Q: What is the target, and where is the site?

A: It is gamma-glutamylcyclotransferase from Persicimonas caeni, possibly a single domain of it. The site combines a loop near the N-terminus with parts of two helices and a loop leading into one of them.

Q: The target sequence is: MTVRTEQMTRLFVYGTLRPSESRWPAIEEFVARAEPAKLEGFRMHALPEGYPAIEPGQGEVIGTLLHLEPALVVAALAKADQIEGYIEGSPDSLYERVVVDVGGADAYTYVYHPNRRDHLHTRGRLIESGDWLNRG

The starting minibinder is: NEELTEEEREEEEDLAIQYRGKEALEEIKEALKNGDLDRILEVLKELKREFKGSPMFDDFLKVMRKLMRKYGVSEEEIDKIEREVESVDQ

Predicted structure:
């Protein structure tokens, strides 16, 4: 008997990759289902570039938990990484892909790269609602 | 690797299937842009053999059906492709 080790198939999105948002069409084909979700312990800023960024902090982030097709997780993450400007090991990445707890389940998400903290804090606007779709 | 647990060996196999699936997806997208349905069928048949009965092939095929529909392939042609892929010996 062989039991396959399950890979992580969950991706929490909170900005332009949410369903009906501008980048959703680029990843839609990889998504088996999507459900509303919240990420505790993070706070969100709106960046002047026109997209949100989150970092650890007091608060919660409103988003969507995407359940990726198991056969295409590698392809889905490669595409999402491209969109988010994540390059593994690069200090020049725009976002980092990390594992977080979303409602008791592990999921990938994209947090603003630590090297860009000054930009986030000097140019960003705190979104008190934690929700890109309710950013004021 | 002779030191891998059964669980680790299965993880390596799953990853290999995932990378091969990504390559196949790219090949199929290119073929769809060119309208080359024979090429799509060729890639899917090869992939089915490489998946060796893995249930991931059925998941992959489900996505391919959606993708072919998105590119305007008729339901009749999609059904024909799926029937030909289903007939591939293991």
């Amino acid at each position: 008997m062989t039991v396959r080790t399950e890979q992580m198939t969950r991706l929490f999105v909170y900005g332009t990759l949410r369903p009906s948002e501008s980048r959703w069409p680029a990843i839609e084909e990889f998504v088996a289902r999507a459900e509303p979700a919240k990420l505790e312990g993070f706070r969100m800023h709106a960046l002047p570039e026109g997209y949100p960024a989150i970092e650890p902090g007091q608060g919660e982030v409103i988003g969507t938990l995407l359940h990726l097709e198991p056969a295409l997780v590698v392809a889905a993450l490669a595409k999402a990484d491209q969109i988010e400007g994540y390059i593994e090991g690069s200090p020049d990445s725009l976002y980092e892909r990390v594992v977080v707890d979303v409602g008791g389940a592990d999921a990938y998400t994209y947090v603003y790269h630590p090297n860009r903290r000054d930009h986030l804090h000097t140019r960003g606007r705190l979104i008190e609602s934690g929700d890109w779709l309710n950013r004021g | 690797n002779e030191e891998l647990t059964e669980e680790e060996r299965e993880e390596e196999e799953d990853l290999a299937i995932q990378y091969r699936g990504k390559e196949a997806l790219e090949e199929i997208k290119e073929a769809l842009k060119n309208g080359d349905l024979d090429r799509i069928l060729e890639v899917l048949k090869e992939l089915k053999r490489e998946f060796k009965g893995s249930p991931m092939f059925d998941d992959f095929l489900k996505v391919m059906r959606k993708l072919m529909r998105k590119y305007g392939v008729s339901e009749e042609e999609i059904d024909k492709i799926e029937r030909e892929v289903e007939s591939v010996d293991q």

How does it fit?

A: It has no reliable placement on the target. All structures and outcomes here are predictions, with no measurements behind them.

Q: The first trial changes binder Glu11 to Tyr and Lys22 to Met, in helix 1. What happens?

A: The pair is predicted to improve binding, and becomes the incumbent, the best design so far. The binder now settles, with Tyr11 along the target's Arg4 to Gln7 and Met22 against its Val74 and Ala75. Both offer uncharged surface for packing, though their shares cannot be separated.

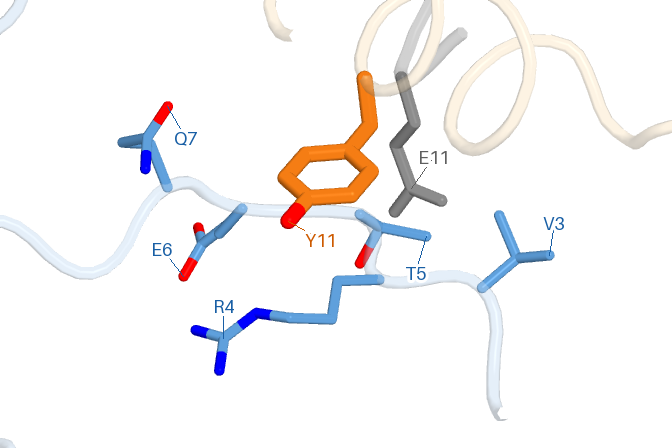
Glu11 to Tyr beside target Val3 to Gln7, with the old side chain gray, the new one orange and target residues blue. Here and below, any dashes link polar atoms that lie close in one sampled model; the discussion ignores those that don't recur across predictions.

Q: What about Glu12 to Ile with Gln18 to Ser, in the same helix?

A: This is predicted to be very harmful. Glu12 only grazes target Val3, but Gln18 hydrogen-bonds to target Gln7 and the Val74 backbone and rests on Ala71 and Val74. The variant has no dependable pose, possibly because serine is too short to make those contacts.

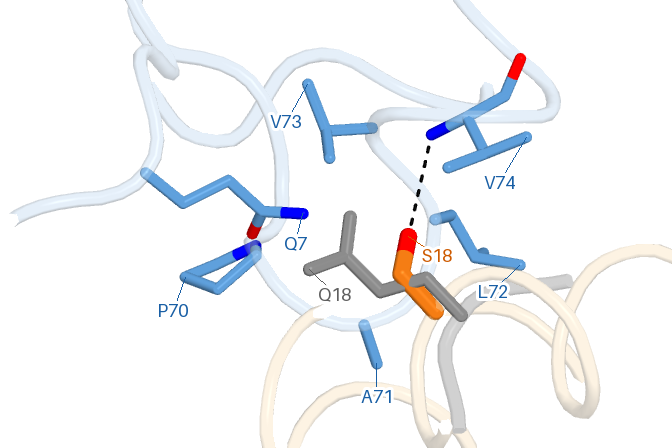
Gln18 to Ser near target Gln7 and Pro70 to Val74.

Q: And Glu8 to Gln, also in helix 1?

A: The substitution is predicted to be neutral, so the incumbent stays. Either side chain lies against target Val3, a contact that needs no charge.

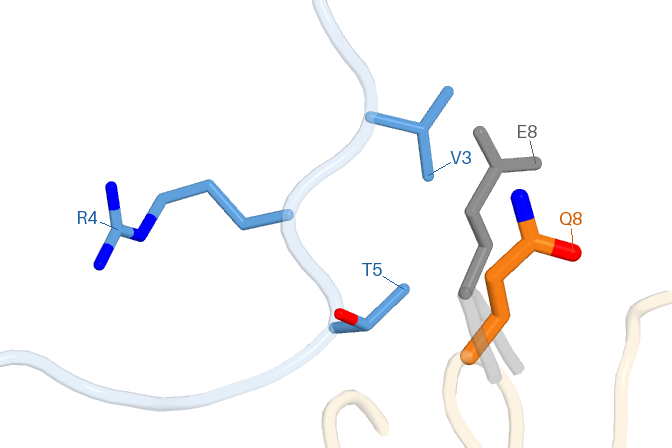
Glu8 to Gln beside target Val3, Arg4 and Thr5.

Q: What does Glu86 to Ala do in helix 4?

A: It is predicted to be harmless, but is not adopted. Neither residue makes lasting contact with the target. Elsewhere, binder Glu8 leaves target Val3 at no evident cost.

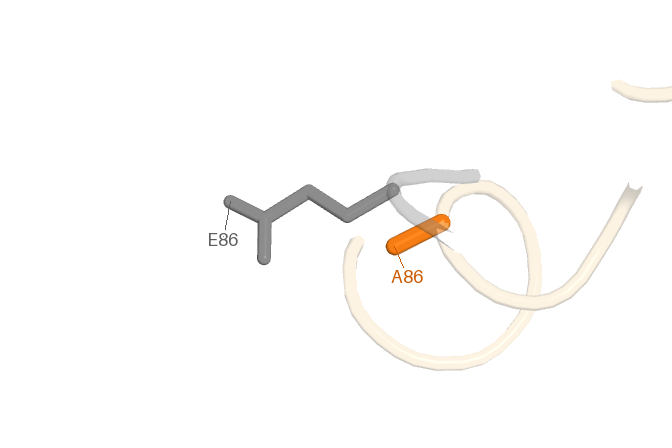
Glu86 to Ala, with no target residue close enough to draw.

Q: How do Phe60 to His and Leu67 to Gln fare in helix 3?

A: The predicted effect is strongly negative. In the incumbent, Phe60 presses on target Leu72 and Leu67 brushes target Glu29; the variant cannot be placed reliably. Polar replacements may weaken hydrophobic packing at the interface or within the binder.

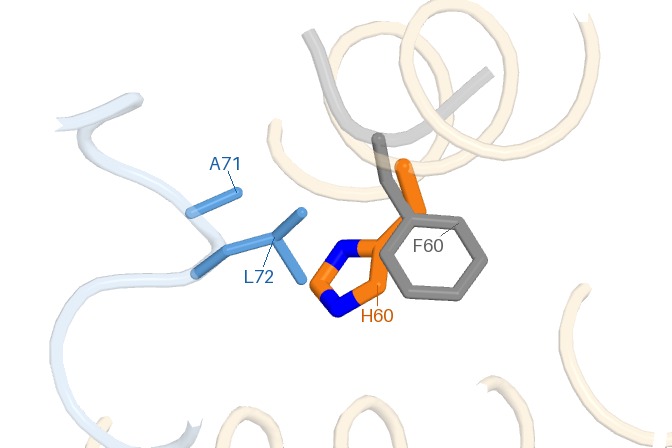
Phe60 to His beside target Ala71 and Leu72.

Q: What follows from Asp59 to Asn, in that helix?

A: It is predicted to be highly beneficial, and gives the new incumbent. Asp59 puts a negative charge close to the target's negative Glu69. Asn59 instead hydrogen-bonds to Glu69 and the Ala71 backbone, and nestles against Ala71. Replacing repulsion with a hydrogen-bond donor of similar size probably explains the gain, even though binder Gln18 loses its bond to the Val74 backbone.

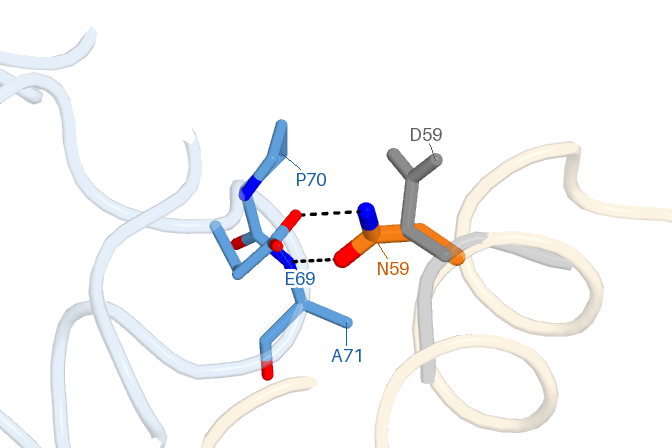
Asp59 to Asn beside target Glu69, Pro70 and Ala71.

Q: And changing that Asn59 to Trp?

A: That is predicted to impair binding severely. Asparagine's bonds to Glu69 and Ala71 give way to an uncertain pose. The bulky ring probably cannot fit where the small amide sits.

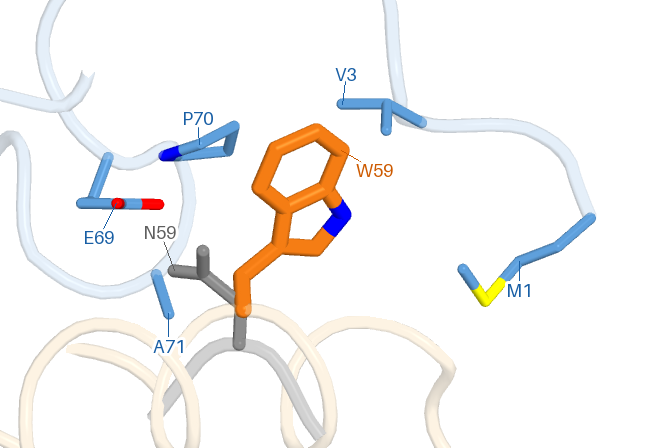
Asn59 to Trp near target Glu69, Pro70 and Ala71.

Q: What about Val63 to Ile, one turn along helix 3?

A: It is predicted to be deleterious. Both residues lie against target Glu69 and Leu72, so the contacts do not explain the loss.

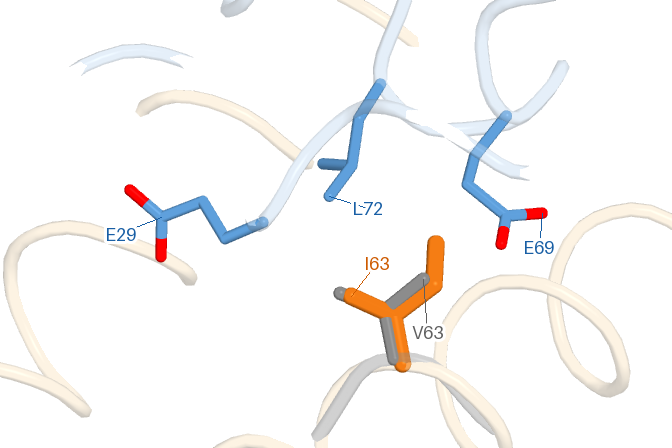
Val63 to Ile near target Glu29, Glu69 and Leu72.

Q: This trial combines Glu6 to Val and Tyr19 to Asn in helix 1 with Phe60 to Trp and Lys62 to Tyr in helix 3. The result?

A: The set is predicted to be very harmful. Glu6 has no regular partner, but Tyr19 covers target Val74, Phe60 meets Leu72 and Lys62 forms a salt bridge with Glu69. No convincing pose remains; altered packing or the lost charge pair could be responsible.

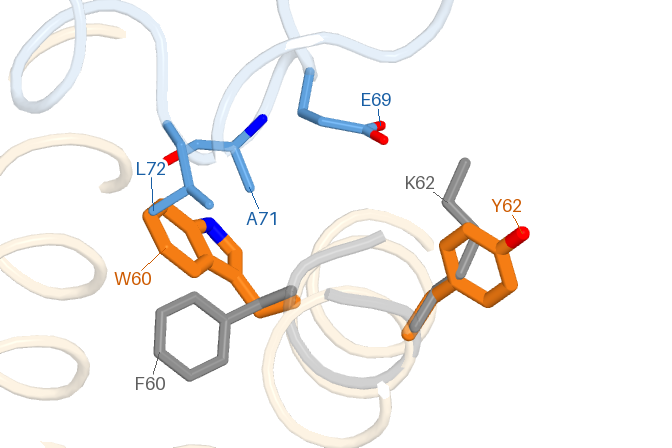
Lys62 to Tyr and Phe60 to Trp, overlaid on the earlier pose near target Glu69, Ala71 and Leu72.

Q: What of Met22 to Ala with Asn59 to Gln?

A: Together they are predicted to impair binding greatly. Ala22 keeps target Ala75 but no longer reaches Val74. Gln59 retains the Ala71 backbone bond and leans on Pro70, but loses the bond to Glu69. Side-chain length may matter at either position.

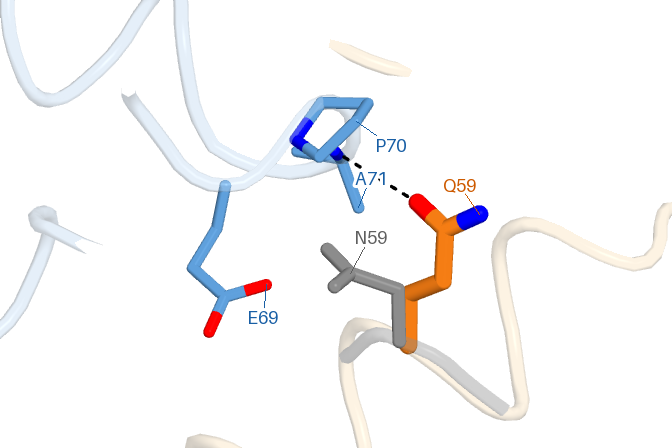
Asn59 to Gln beside target Glu69, Pro70 and Ala71.

Q: And Lys66 to His, in helix 3?

A: The predicted effect is sharply negative. Lys66 only skims target Val31 and Glu69, yet with histidine the placement becomes unreliable. Such light contacts hardly explain this, though a long, positive side chain may suit the nearby acid.

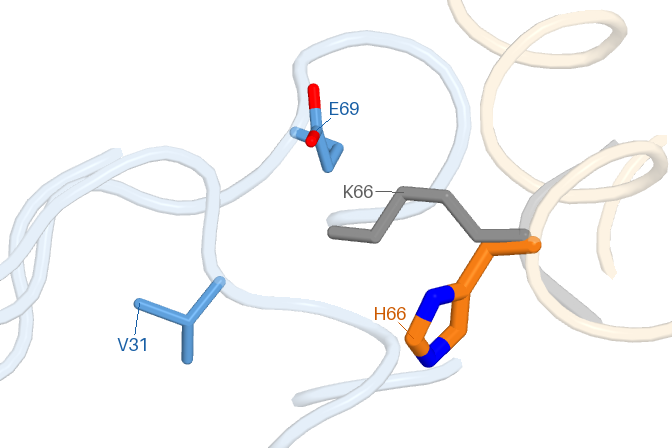
Lys66 to His, overlaid on the earlier pose near target Val31 and Glu69.

Q: How does Pro55 to Trp do, early in helix 3?

A: It is predicted to be neutral and is left behind. Proline makes no consistent contact, while tryptophan reaches target Pro70 without apparent benefit.

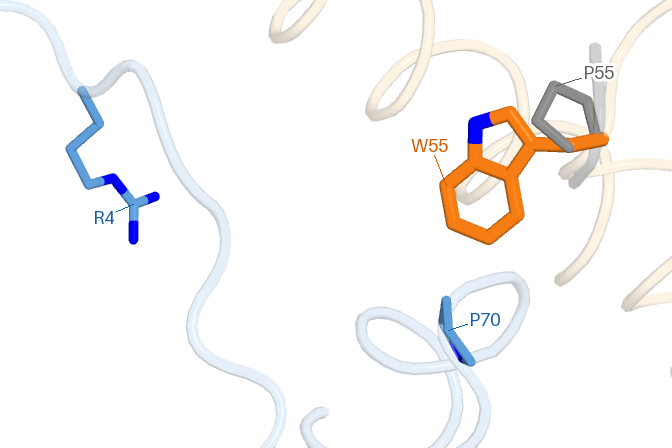
Pro55 to Trp near target Arg4 and Pro70.

Q: What about Glu6 to Lys, Glu7 to Ala and Leu25 to Asp in helix 1, plus Lys70 to Arg in helix 3?

A: The combination is predicted to be highly deleterious. Glu6 has no steady partner, Glu7 and Lys70 merely brush target Thr5 and Pro25 respectively, and Leu25 sits against target Phe30. The pose turns uncertain, perhaps because aspartate brings charge to a hydrophobic contact, though that substitution is not isolated.

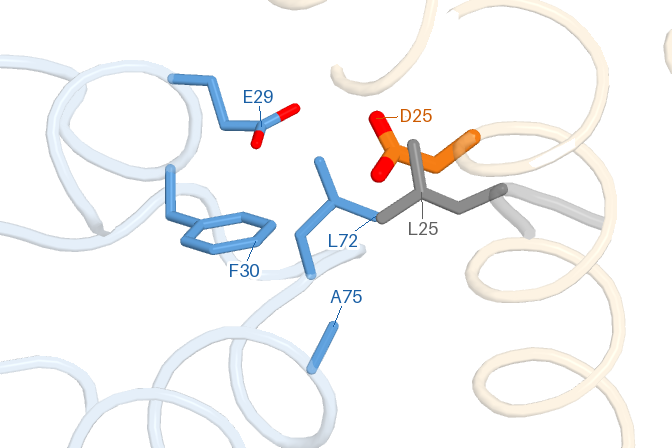
Leu25 to Asp near target Glu29, Phe30, Leu72 and Ala75.

Q: And Leu15 to Glu, Gln18 to His, Asn59 to Leu and Leu67 to Phe, across helices 1 and 3?

A: These are predicted to impair binding heavily, leaving no trustworthy pose. Leu15 and Leu67 make only glancing contacts, with target Val74 and Glu29 respectively. Likelier causes are the lost amides of Gln18, which bonds to Gln7, and Asn59, which bonds to Glu69 and Ala71.

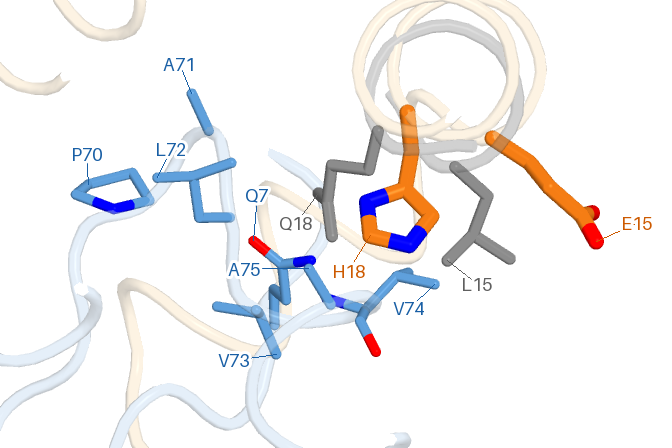
Gln18 to His and Leu15 to Glu, overlaid on the earlier pose near target Gln7 and Pro70 to Ala75.

Q: What happens with just Gln18 to Leu and Asn59 to Met?

A: The predicted effect is strongly negative, and the binder again finds no definite position. Neither hydrophobic side chain can reproduce the amides' hydrogen bonds, a plausible cause, though the two losses cannot be weighed separately.

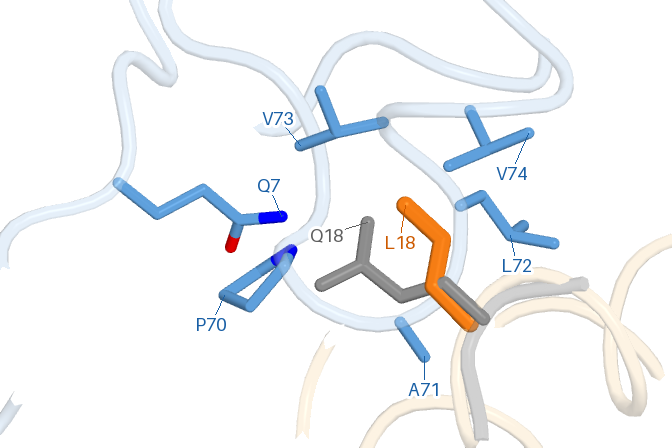
Gln18 to Leu, overlaid on the earlier pose near target Gln7 and Pro70 to Val74.

Q: How about Glu8 to Gln, Asp14 to Asn and Gly21 to Ala in helix 1, with Pro55 to Lys in helix 3?

A: This set is predicted to be helpful, and all four pass into the new incumbent. Where Glu8 grazes target Thr5, Gln8 hydrogen-bonds to the Arg4 backbone. Ala21 adds a light touch on Ala71 and Leu72, while positions 14 and 55 stay without stable contacts. Reduced negative charge or a steadier helix may also contribute. Gln8 alone is neutral in the earlier design, so it cannot simply take the credit.

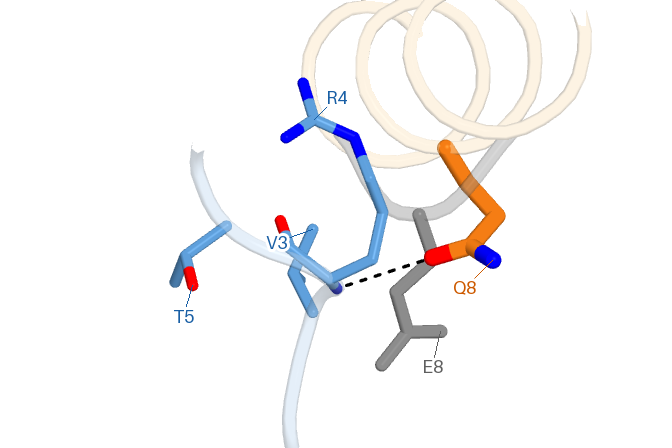
Glu8 to Gln beside target Val3, Arg4 and Thr5.

Q: And Leu4 to Ile with Tyr11 to Ile, in helix 1?

A: The pair is predicted to be harmful. Ile4 loses leucine's contact with target Val3, and Ile11 just reaches Thr5, whereas tyrosine spans Arg4 to Gln7. The shorter, branched side chains seem to cover this loop poorly.

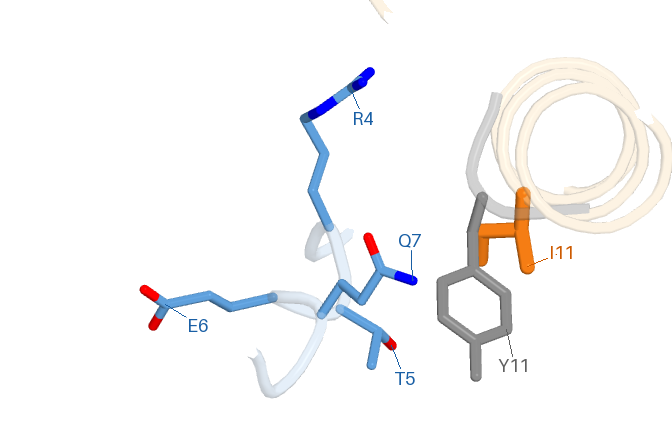
Tyr11 to Ile beside target Arg4 to Gln7.

Q: What does Asp79 to Glu do in helix 4?

A: It is predicted to be neutral, so the incumbent stands. The charge is unchanged, and neither residue engages the target.

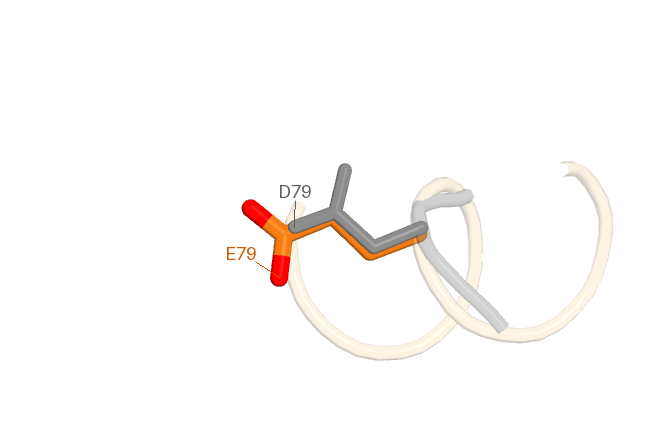
Asp79 to Glu, with no target residue near enough to show.

Q: Which design is best overall?

A: The incumbent carrying Gln8, Tyr11, Asn14, Ala21, Met22, Lys55 and Asn59. It has a confidently modelled interface and is predicted to bind far better than the start.

Its sequence is: NEELTEEQREYEENLAIQYRAMEALEEIKEALKNGDLDRILEVLKELKREFKGSKMFDNFLKVMRKLMRKYGVSEEEIDKIEREVESVDQ

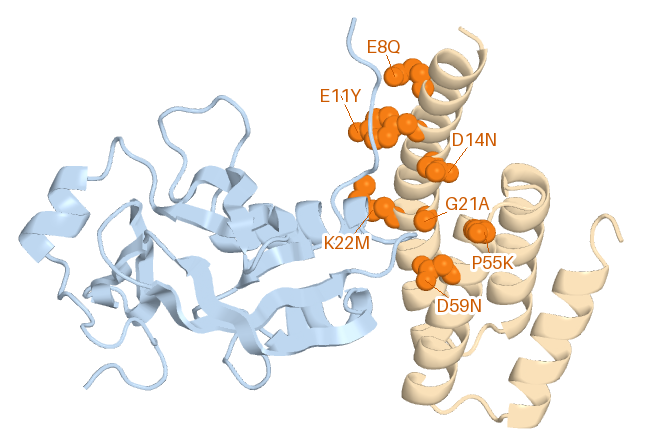
The final complex, with the target pale blue, the binder pale orange and side chains that differ from the start as orange spheres.

Q: What does this target want from a binder?

A: The predictions favor an interface built on helices 1 and 3. The clearest preference is a small, neutral hydrogen-bond donor, Asn59, facing target Glu69 and the Ala71 backbone. Binder Lys62 and Lys66 form salt bridges with that glutamate in the final model, and Lys29 pairs with target Glu29.

Hydrophobic contacts surround these: binder Tyr19 and Met22 on target Val74, Leu25 on Phe30, Met56 on Pro70 and Ala71, and Phe60 and Val63 on Leu72. The target's N-terminal loop takes Leu4, the broad ring of Tyr11 and hydrogen bonds from Gln8 and Gln18. Many of these preferences rest on grouped substitutions or modelled contacts alone.

The predictions argue against an acid or a bulky ring at binder position 59, isoleucine at 63 and histidine at 66. Less directly, they discourage replacing Gln18 and shrinking the packing residues or making them polar. The substitutions tried in helix 4 make no predicted difference.